User: Which surface of the target does this antibody Fv cover? The target is a glyoxalase/fosfomycin resistance/dioxygenase domain-containing protein from Actinomycetes.

Target: MTEKILSYVSLPDGRTEEAFTLWQSIFGGDLNMVKYGEQNLEGMPFTPPAEAVAHATLTTDAWGIAGADQINFDDKEYPIRGTAYSLLVEVESPERGREVIEKFVAAGGEVNMPFAKAPWGDWYGQVFDPFGVMWSVSAAAAAAEQ

Starting Fv: VH: QVQLVQSGAEVKKPGASVKVSCKASGYTFTDNYSHWVRQAPGQGLEYMGWINPYKGKTNYAQKFQGRVTMTRDTSISTVYMEVRRLRSDDTAVYYCATGLRTPYVWGQGTLVTVSS VL: DIVMTQSPSSLSASVGDRVTITCRASQNIFLYIHWYQHEPGKAPKLLIYANDYLPGGVTSRFSGSGSGTDFTLTISTLQPEDFATYYCLQSGSSIFTFGGGTKVDIK

Expert: It covers a helix bearing R98 and I101, a strand running through E110, V111 and N112, nearby F128, and loop residues R81 and P114. Numbering is sequential along each chain, and binder residues carry VH or VL. All structures and binding outcomes here are computational estimates, and none has been measured.

User: Framework residue VL Y49 lies against the target's E110 and V111 and hydrogen-bonds to the V111 backbone. Does VL Y49->N give better affinity?

Expert: Yes, far better predicted affinity, and this becomes the reference. Asparagine keeps the hydrogen bond and V111 contact but leaves E110, which gains backbone hydrogen bonds with VH R101 and T102. Removing the ring probably lets CDR-H3 settle against the strand.

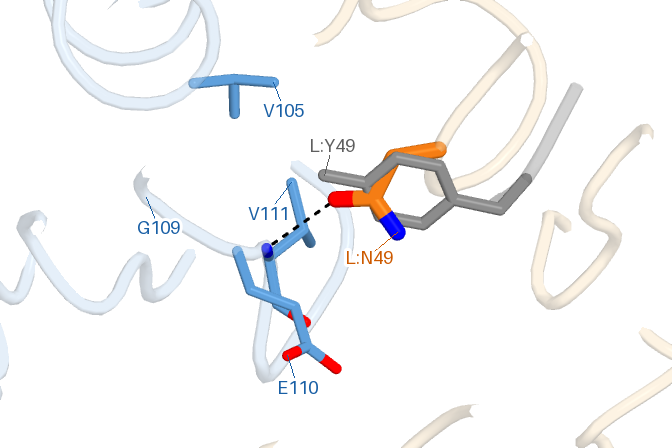
VL Y49->N beside target E110 and V111, with the old side chain gray, the new one orange and target residues blue. Here and below, any dashes link polar atoms that lie close in one sampled model; the description keeps to bonds found in a majority of the models.

User: VH D31 touches R81, VL Y32 touches P114, VL Y53 covers the helix and hydrogen-bonds to R98, and VL G56 makes backbone bonds with V105 and A106. Does combining VH D31->K with VL Y32->M, Y53->W and G56->W bring stronger binding?

Expert: No, predicted binding weakens. VH K31 sits near the target's like-charged R15, VL W53 loses the R98 hydrogen bond, and VL W56 trades its backbone bonds for contact with A106. VL M32 still meets P114. Repulsion or lost bonds could be responsible, but no substitution is isolated.

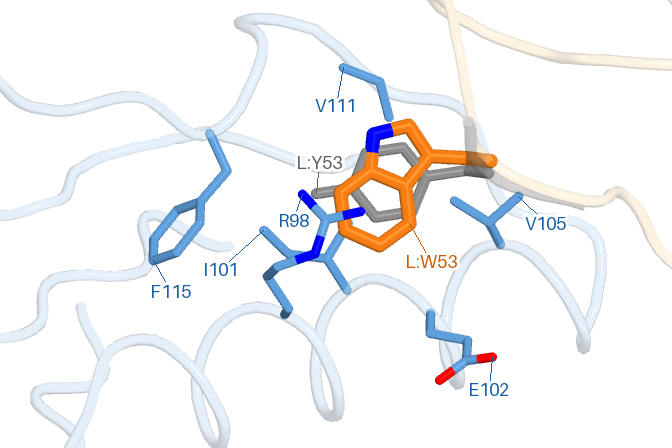
VL Y53->W among target R98, I101, E102, V105 and V111.

User: VH T102 hydrogen-bonds to E110, while VL Y32 meets P114, N49 bonds to V111, and P55 grazes V105 and A106. Does VH T102->S with VL Y32->F, N49->Y and P55->A gain or lose affinity?

Expert: It loses a great deal of predicted affinity, and no reliable bound arrangement emerges. Restoring tyrosine undoes the earlier favorable substitution and plausibly contributes, though the others may too.

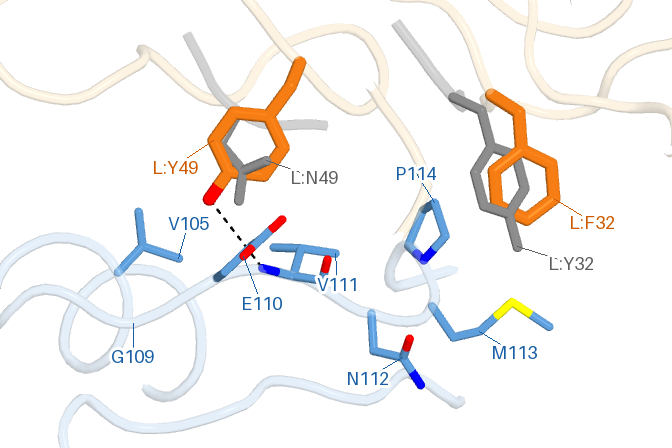
VL N49->Y and Y32->F near target E110, V111 and P114.

User: VH Y27 grazes R81, VH G99 grazes E110, VH Y104 rests on E110, and VL D52 forms a salt bridge with R98. With VH Y27->F, G99->L and Y104->A plus VL D52->W, does the Fv hold on more tightly?

Expert: Seemingly not; its modelled grip loosens. VH F27 and A104 make no lasting contact, and VH L99 only brushes E110. VL W52 lies against R98 without pairing with its charge, and VL Y53 loses its hydrogen bond there. Those losses may matter, but the causes cannot be separated.

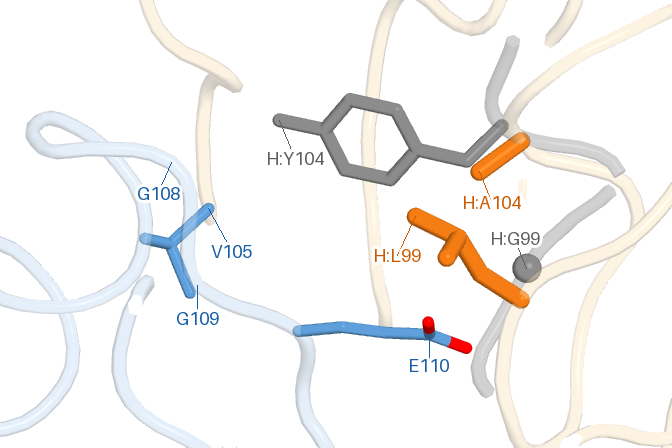
VH Y104->A and G99->L near target G109 and E110.

User: Take that salt bridge between CDR-L2 and R98 by itself. How would you characterise VL D52->P?

Expert: Predicted binding is impaired. Proline makes no stable target contact, VL Y53 also lets go of R98, and VH Y104 leaves E110. The aspartate likely anchors this loop to the helix through a charge that neither proline nor tryptophan supplies.

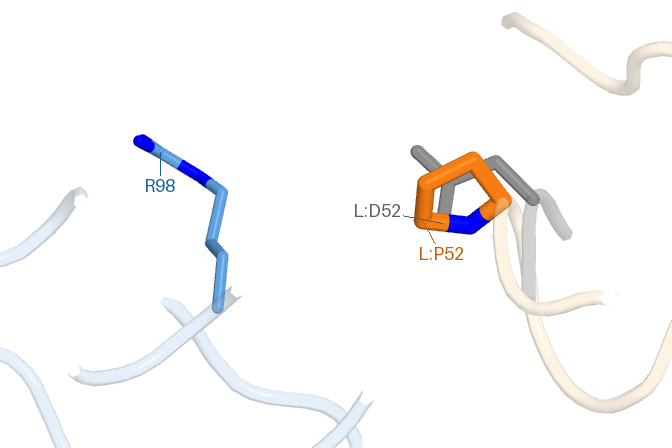
VL D52->P beside target R98.

User: In CDR-H3, VH L100 touches R81, E110 and F128, and its backbone hydrogen-bonds to E110. Tell me if VH L100->A compromises binding.

Expert: It doesn't; it strengthens predicted binding, and this variant becomes the reference. Alanine keeps the backbone bond and still reaches R81 and F128, though it nestles less against E110. The backbone seems to do the main work, and a methyl group may fit more easily between these charged residues.

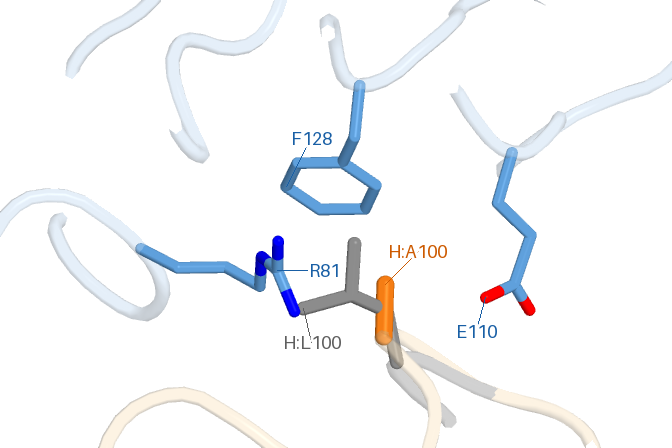
VH L100->A among target R81, E110 and F128.

User: VL L54 in CDR-L2 only skims V105 and A106. Does VL L54->Y give better affinity?

Expert: No, predicted affinity is about equal, so the reference stands. Tyrosine skims the same residues, although neighboring VL P55 now rests on V105. This position is probably too peripheral for the ring to add much.

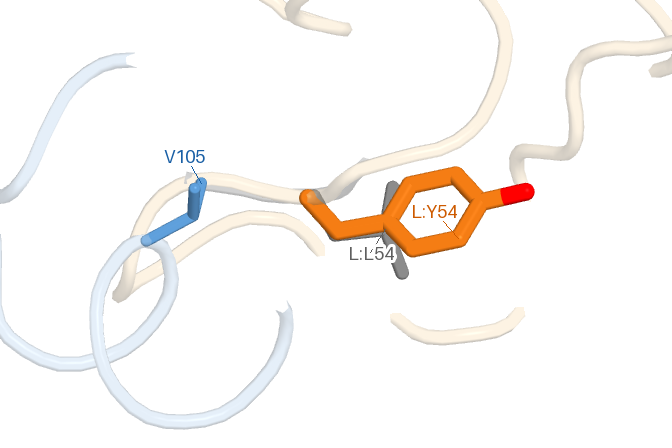
VL L54->Y near target V105.

User: VH G99 in CDR-H3 has only glancing contact with R81 and E110. Does VH G99->V bring stronger binding?

Expert: No, predicted binding weakens sharply. Valine just brushes R81, and the Fv shifts on the target. Glycine allows backbone shapes that other residues resist, which may help position the adjoining residues along E110.

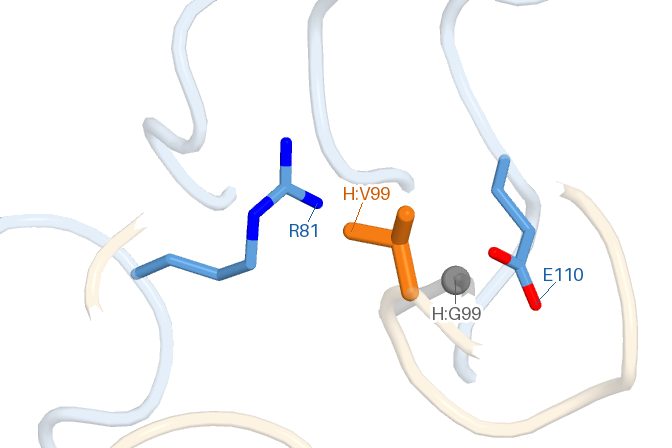
VH G99->V near target R81 and E110.

User: VH R101 hydrogen-bonds to N112, touches F128, and bonds to E110 through its backbone. Does VH R101->Y gain or lose affinity?

Expert: It loses much of its predicted affinity. Only the backbone bond survives. Arginine's long, flexible side chain and hydrogen-bonding tip apparently reach N112 and F128 in a way that a stiff ring cannot.

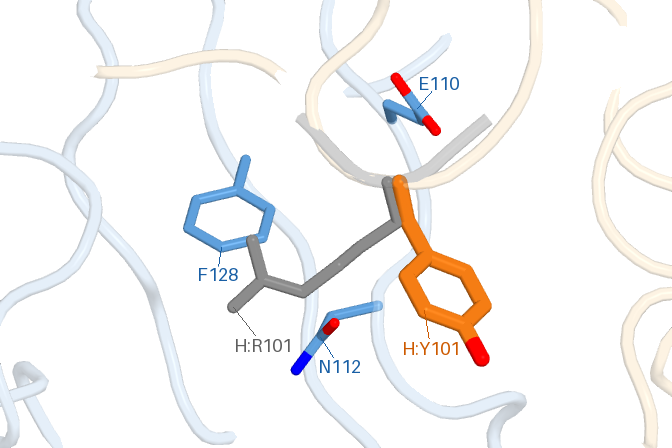
VH R101->Y near target E110, N112 and F128.

User: VH G99 grazes R81 and E110, VH T102 bonds to E110, VL A50 sits against V111, and VL L54 skims the helix. With VH G99->D and T102->H plus VL A50->Y and L54->M, is the hold tighter?

Expert: Seemingly not; the modelled grip is far looser, with no dependable placement of the Fv. An acid near E110, the loss of threonine's hydroxyl and a ring crowding V111 are all possible causes, and this step cannot distinguish them.

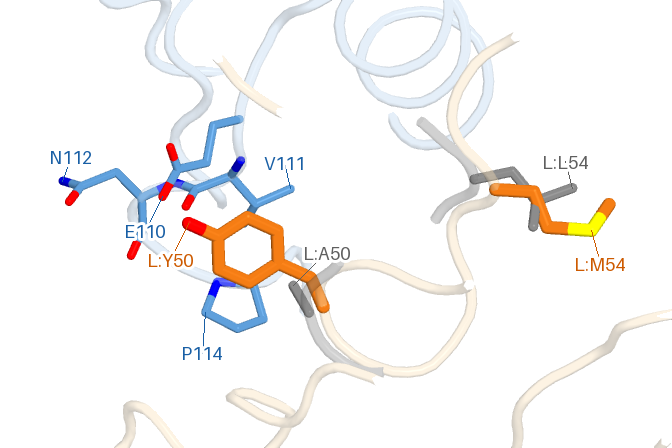
VL A50->Y and L54->M, laid onto the earlier design's pose, with target E110, V111, N112 and P114.

User: VH Y104 in CDR-H3 leans on E110. How would you characterise VH Y104->I?

Expert: Predicted binding is essentially unchanged, and the reference stays. Isoleucine leans on E110 too, suggesting that nonpolar bulk suffices here without the ring or hydroxyl.

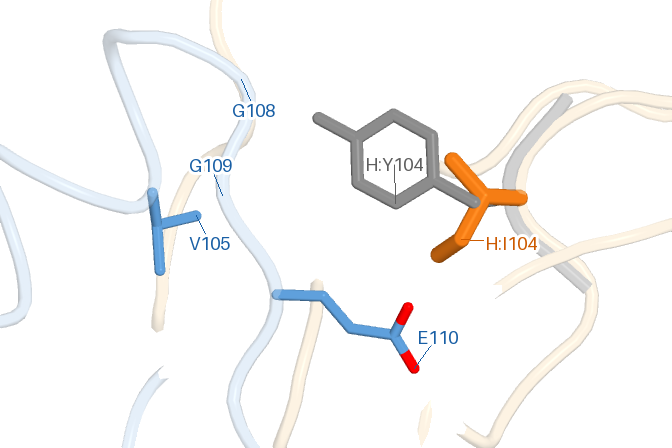
VH Y104->I beside target G109 and E110.

User: Back at the glycine that grazes R81 and E110, tell me if VH G99->D alone compromises binding.

Expert: Yes, predicted binding is severely compromised, and no credible complex forms. This substitution alone could therefore account for the loss in the combination containing it. Repulsion from E110 may add to the cost of giving up glycine.

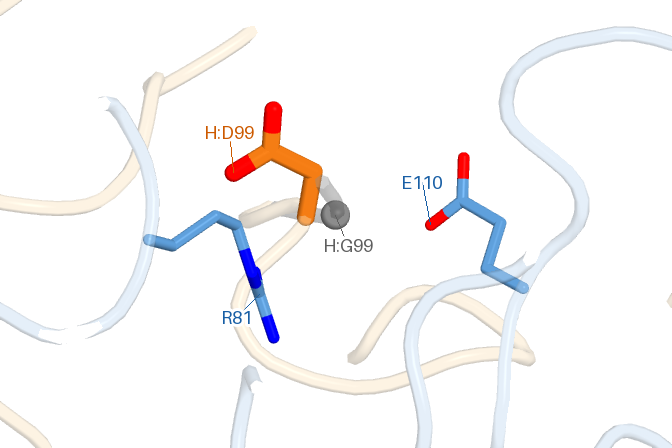
VH G99->D, laid onto the earlier design's pose, near target R81 and E110.

User: Does VH G99->F, at that same lightly touching position, give better affinity?

Expert: No, predicted affinity is poorer, though less so than with valine or aspartate. The ring lies against R81 and E110, and VH D31 gains contact with P79. Size alone cannot explain the pattern. Every replacement may disturb the loop's shape, with phenylalanine recovering a little through added contact.

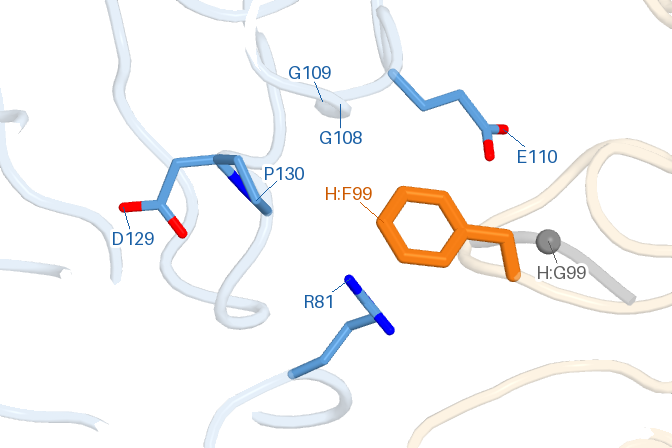
VH G99->F among target R81, E110 and P130.

User: VH F29 has no consistent target contact. VL L31 touches P114, L54 skims the helix, and G56 makes backbone bonds with V105 and A106. Does VH F29->V with VL L31->N, L54->W and G56->Y bring stronger binding?

Expert: Yes, stronger binding is predicted, and all these substitutions enter the reference. VH V29 stays off the target, VL N31 keeps P114, and VL W54 lightly brushes R98, E102, V105 and A106. VL Y56 exchanges the backbone bonds for contact with A107. Broader coverage of the helix may help, but no single substitution can take the credit.

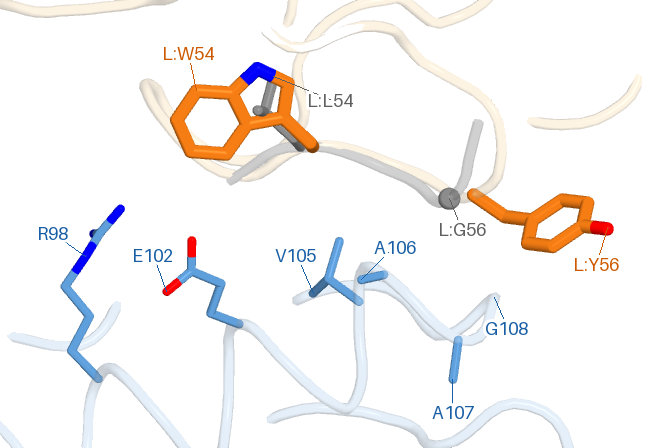
VL G56->Y and L54->W along target R98, E102, V105, A106 and A107.

User: VL Y53 spreads across R98, I101, E102, V105 and V111. Does VL Y53->Q gain or lose affinity?

Expert: It loses predicted affinity heavily, leaving no trustworthy binding geometry. Slim, polar glutamine probably cannot cover the nonpolar patch of I101, V105 and V111. Tryptophan does keep those contacts, albeit in a combination predicted to bind more weakly.

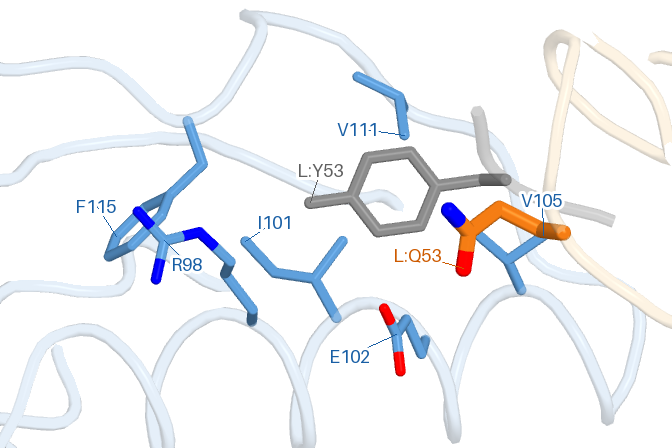
VL Y53->Q among target R98, I101, E102, V105 and V111.

User: VL A50 in CDR-L2 sits against V111. Does the VL A50->F variant hold on more tightly?

Expert: Seemingly not; its modelled grip loosens drastically, and the Fv finds no convincing position. There is probably no room for a ring against the strand, which also fits the combination containing tyrosine here.

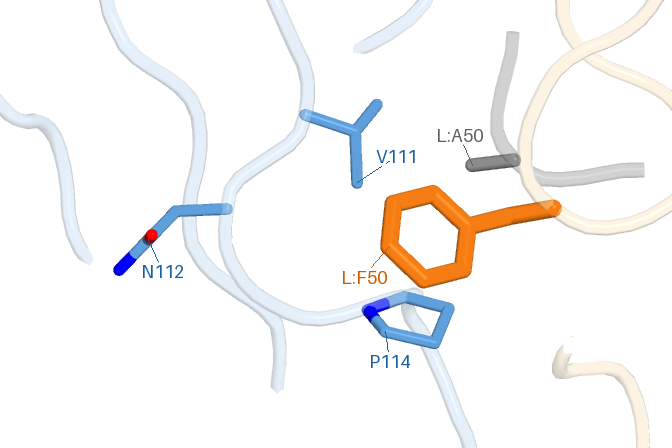
VL A50->F near target V111, N112 and P114.

User: Which design comes out best overall?

Expert: The one carrying VH F29->V and L100->A with VL L31->N, Y49->N, L54->W and G56->Y. It is predicted to bind far better than the start, with moderate confidence in the modelled interface.

Its sequences: VH: QVQLVQSGAEVKKPGASVKVSCKASGYTVTDNYSHWVRQAPGQGLEYMGWINPYKGKTNYAQKFQGRVTMTRDTSISTVYMEVRRLRSDDTAVYYCATGARTPYVWGQGTLVTVSS VL: DIVMTQSPSSLSASVGDRVTITCRASQNIFNYIHWYQHEPGKAPKLLINANDYWPYGVTSRFSGSGSGTDFTLTISTLQPEDFATYYCLQSGSSIFTFGGGTKVDIK

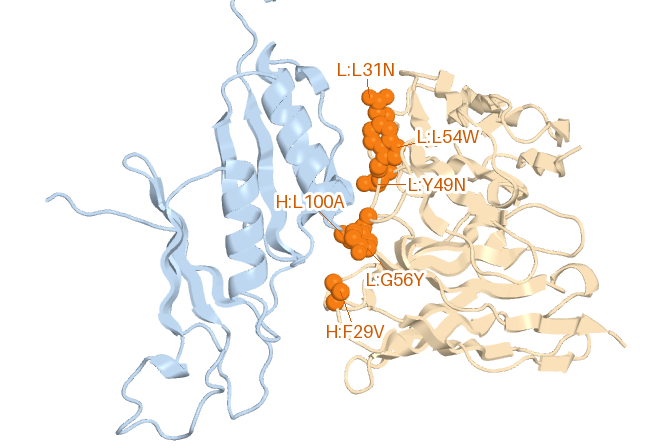
The whole final complex, with the target pale blue, the binder pale orange and side chains that differ from the start as orange spheres.

User: What does this target want from a binder?

Expert: Along the strand, the predictions favor a close approach. The backbones of VH 100 to 102 hydrogen-bond to E110, with glycine preferred at VH 99, alanine at VH 100, and arginine at VH 101 reaching N112. Small side chains suit V111: asparagine at VL 49 to bond to its backbone, and alanine at VL 50.

On the helix, they favor an acid at VL 52 to pair with R98 and tyrosine at VL 53 over I101 and V105. The periphery is more permissive, accommodating aromatics at VL 54 and 56, while VH 104 accepts tyrosine or isoleucine.

They disfavor rings at VL 49, VL 50 and VH 101, every replacement tried for VH G99, and giving up either the charge of VL D52 or the ring of VL Y53.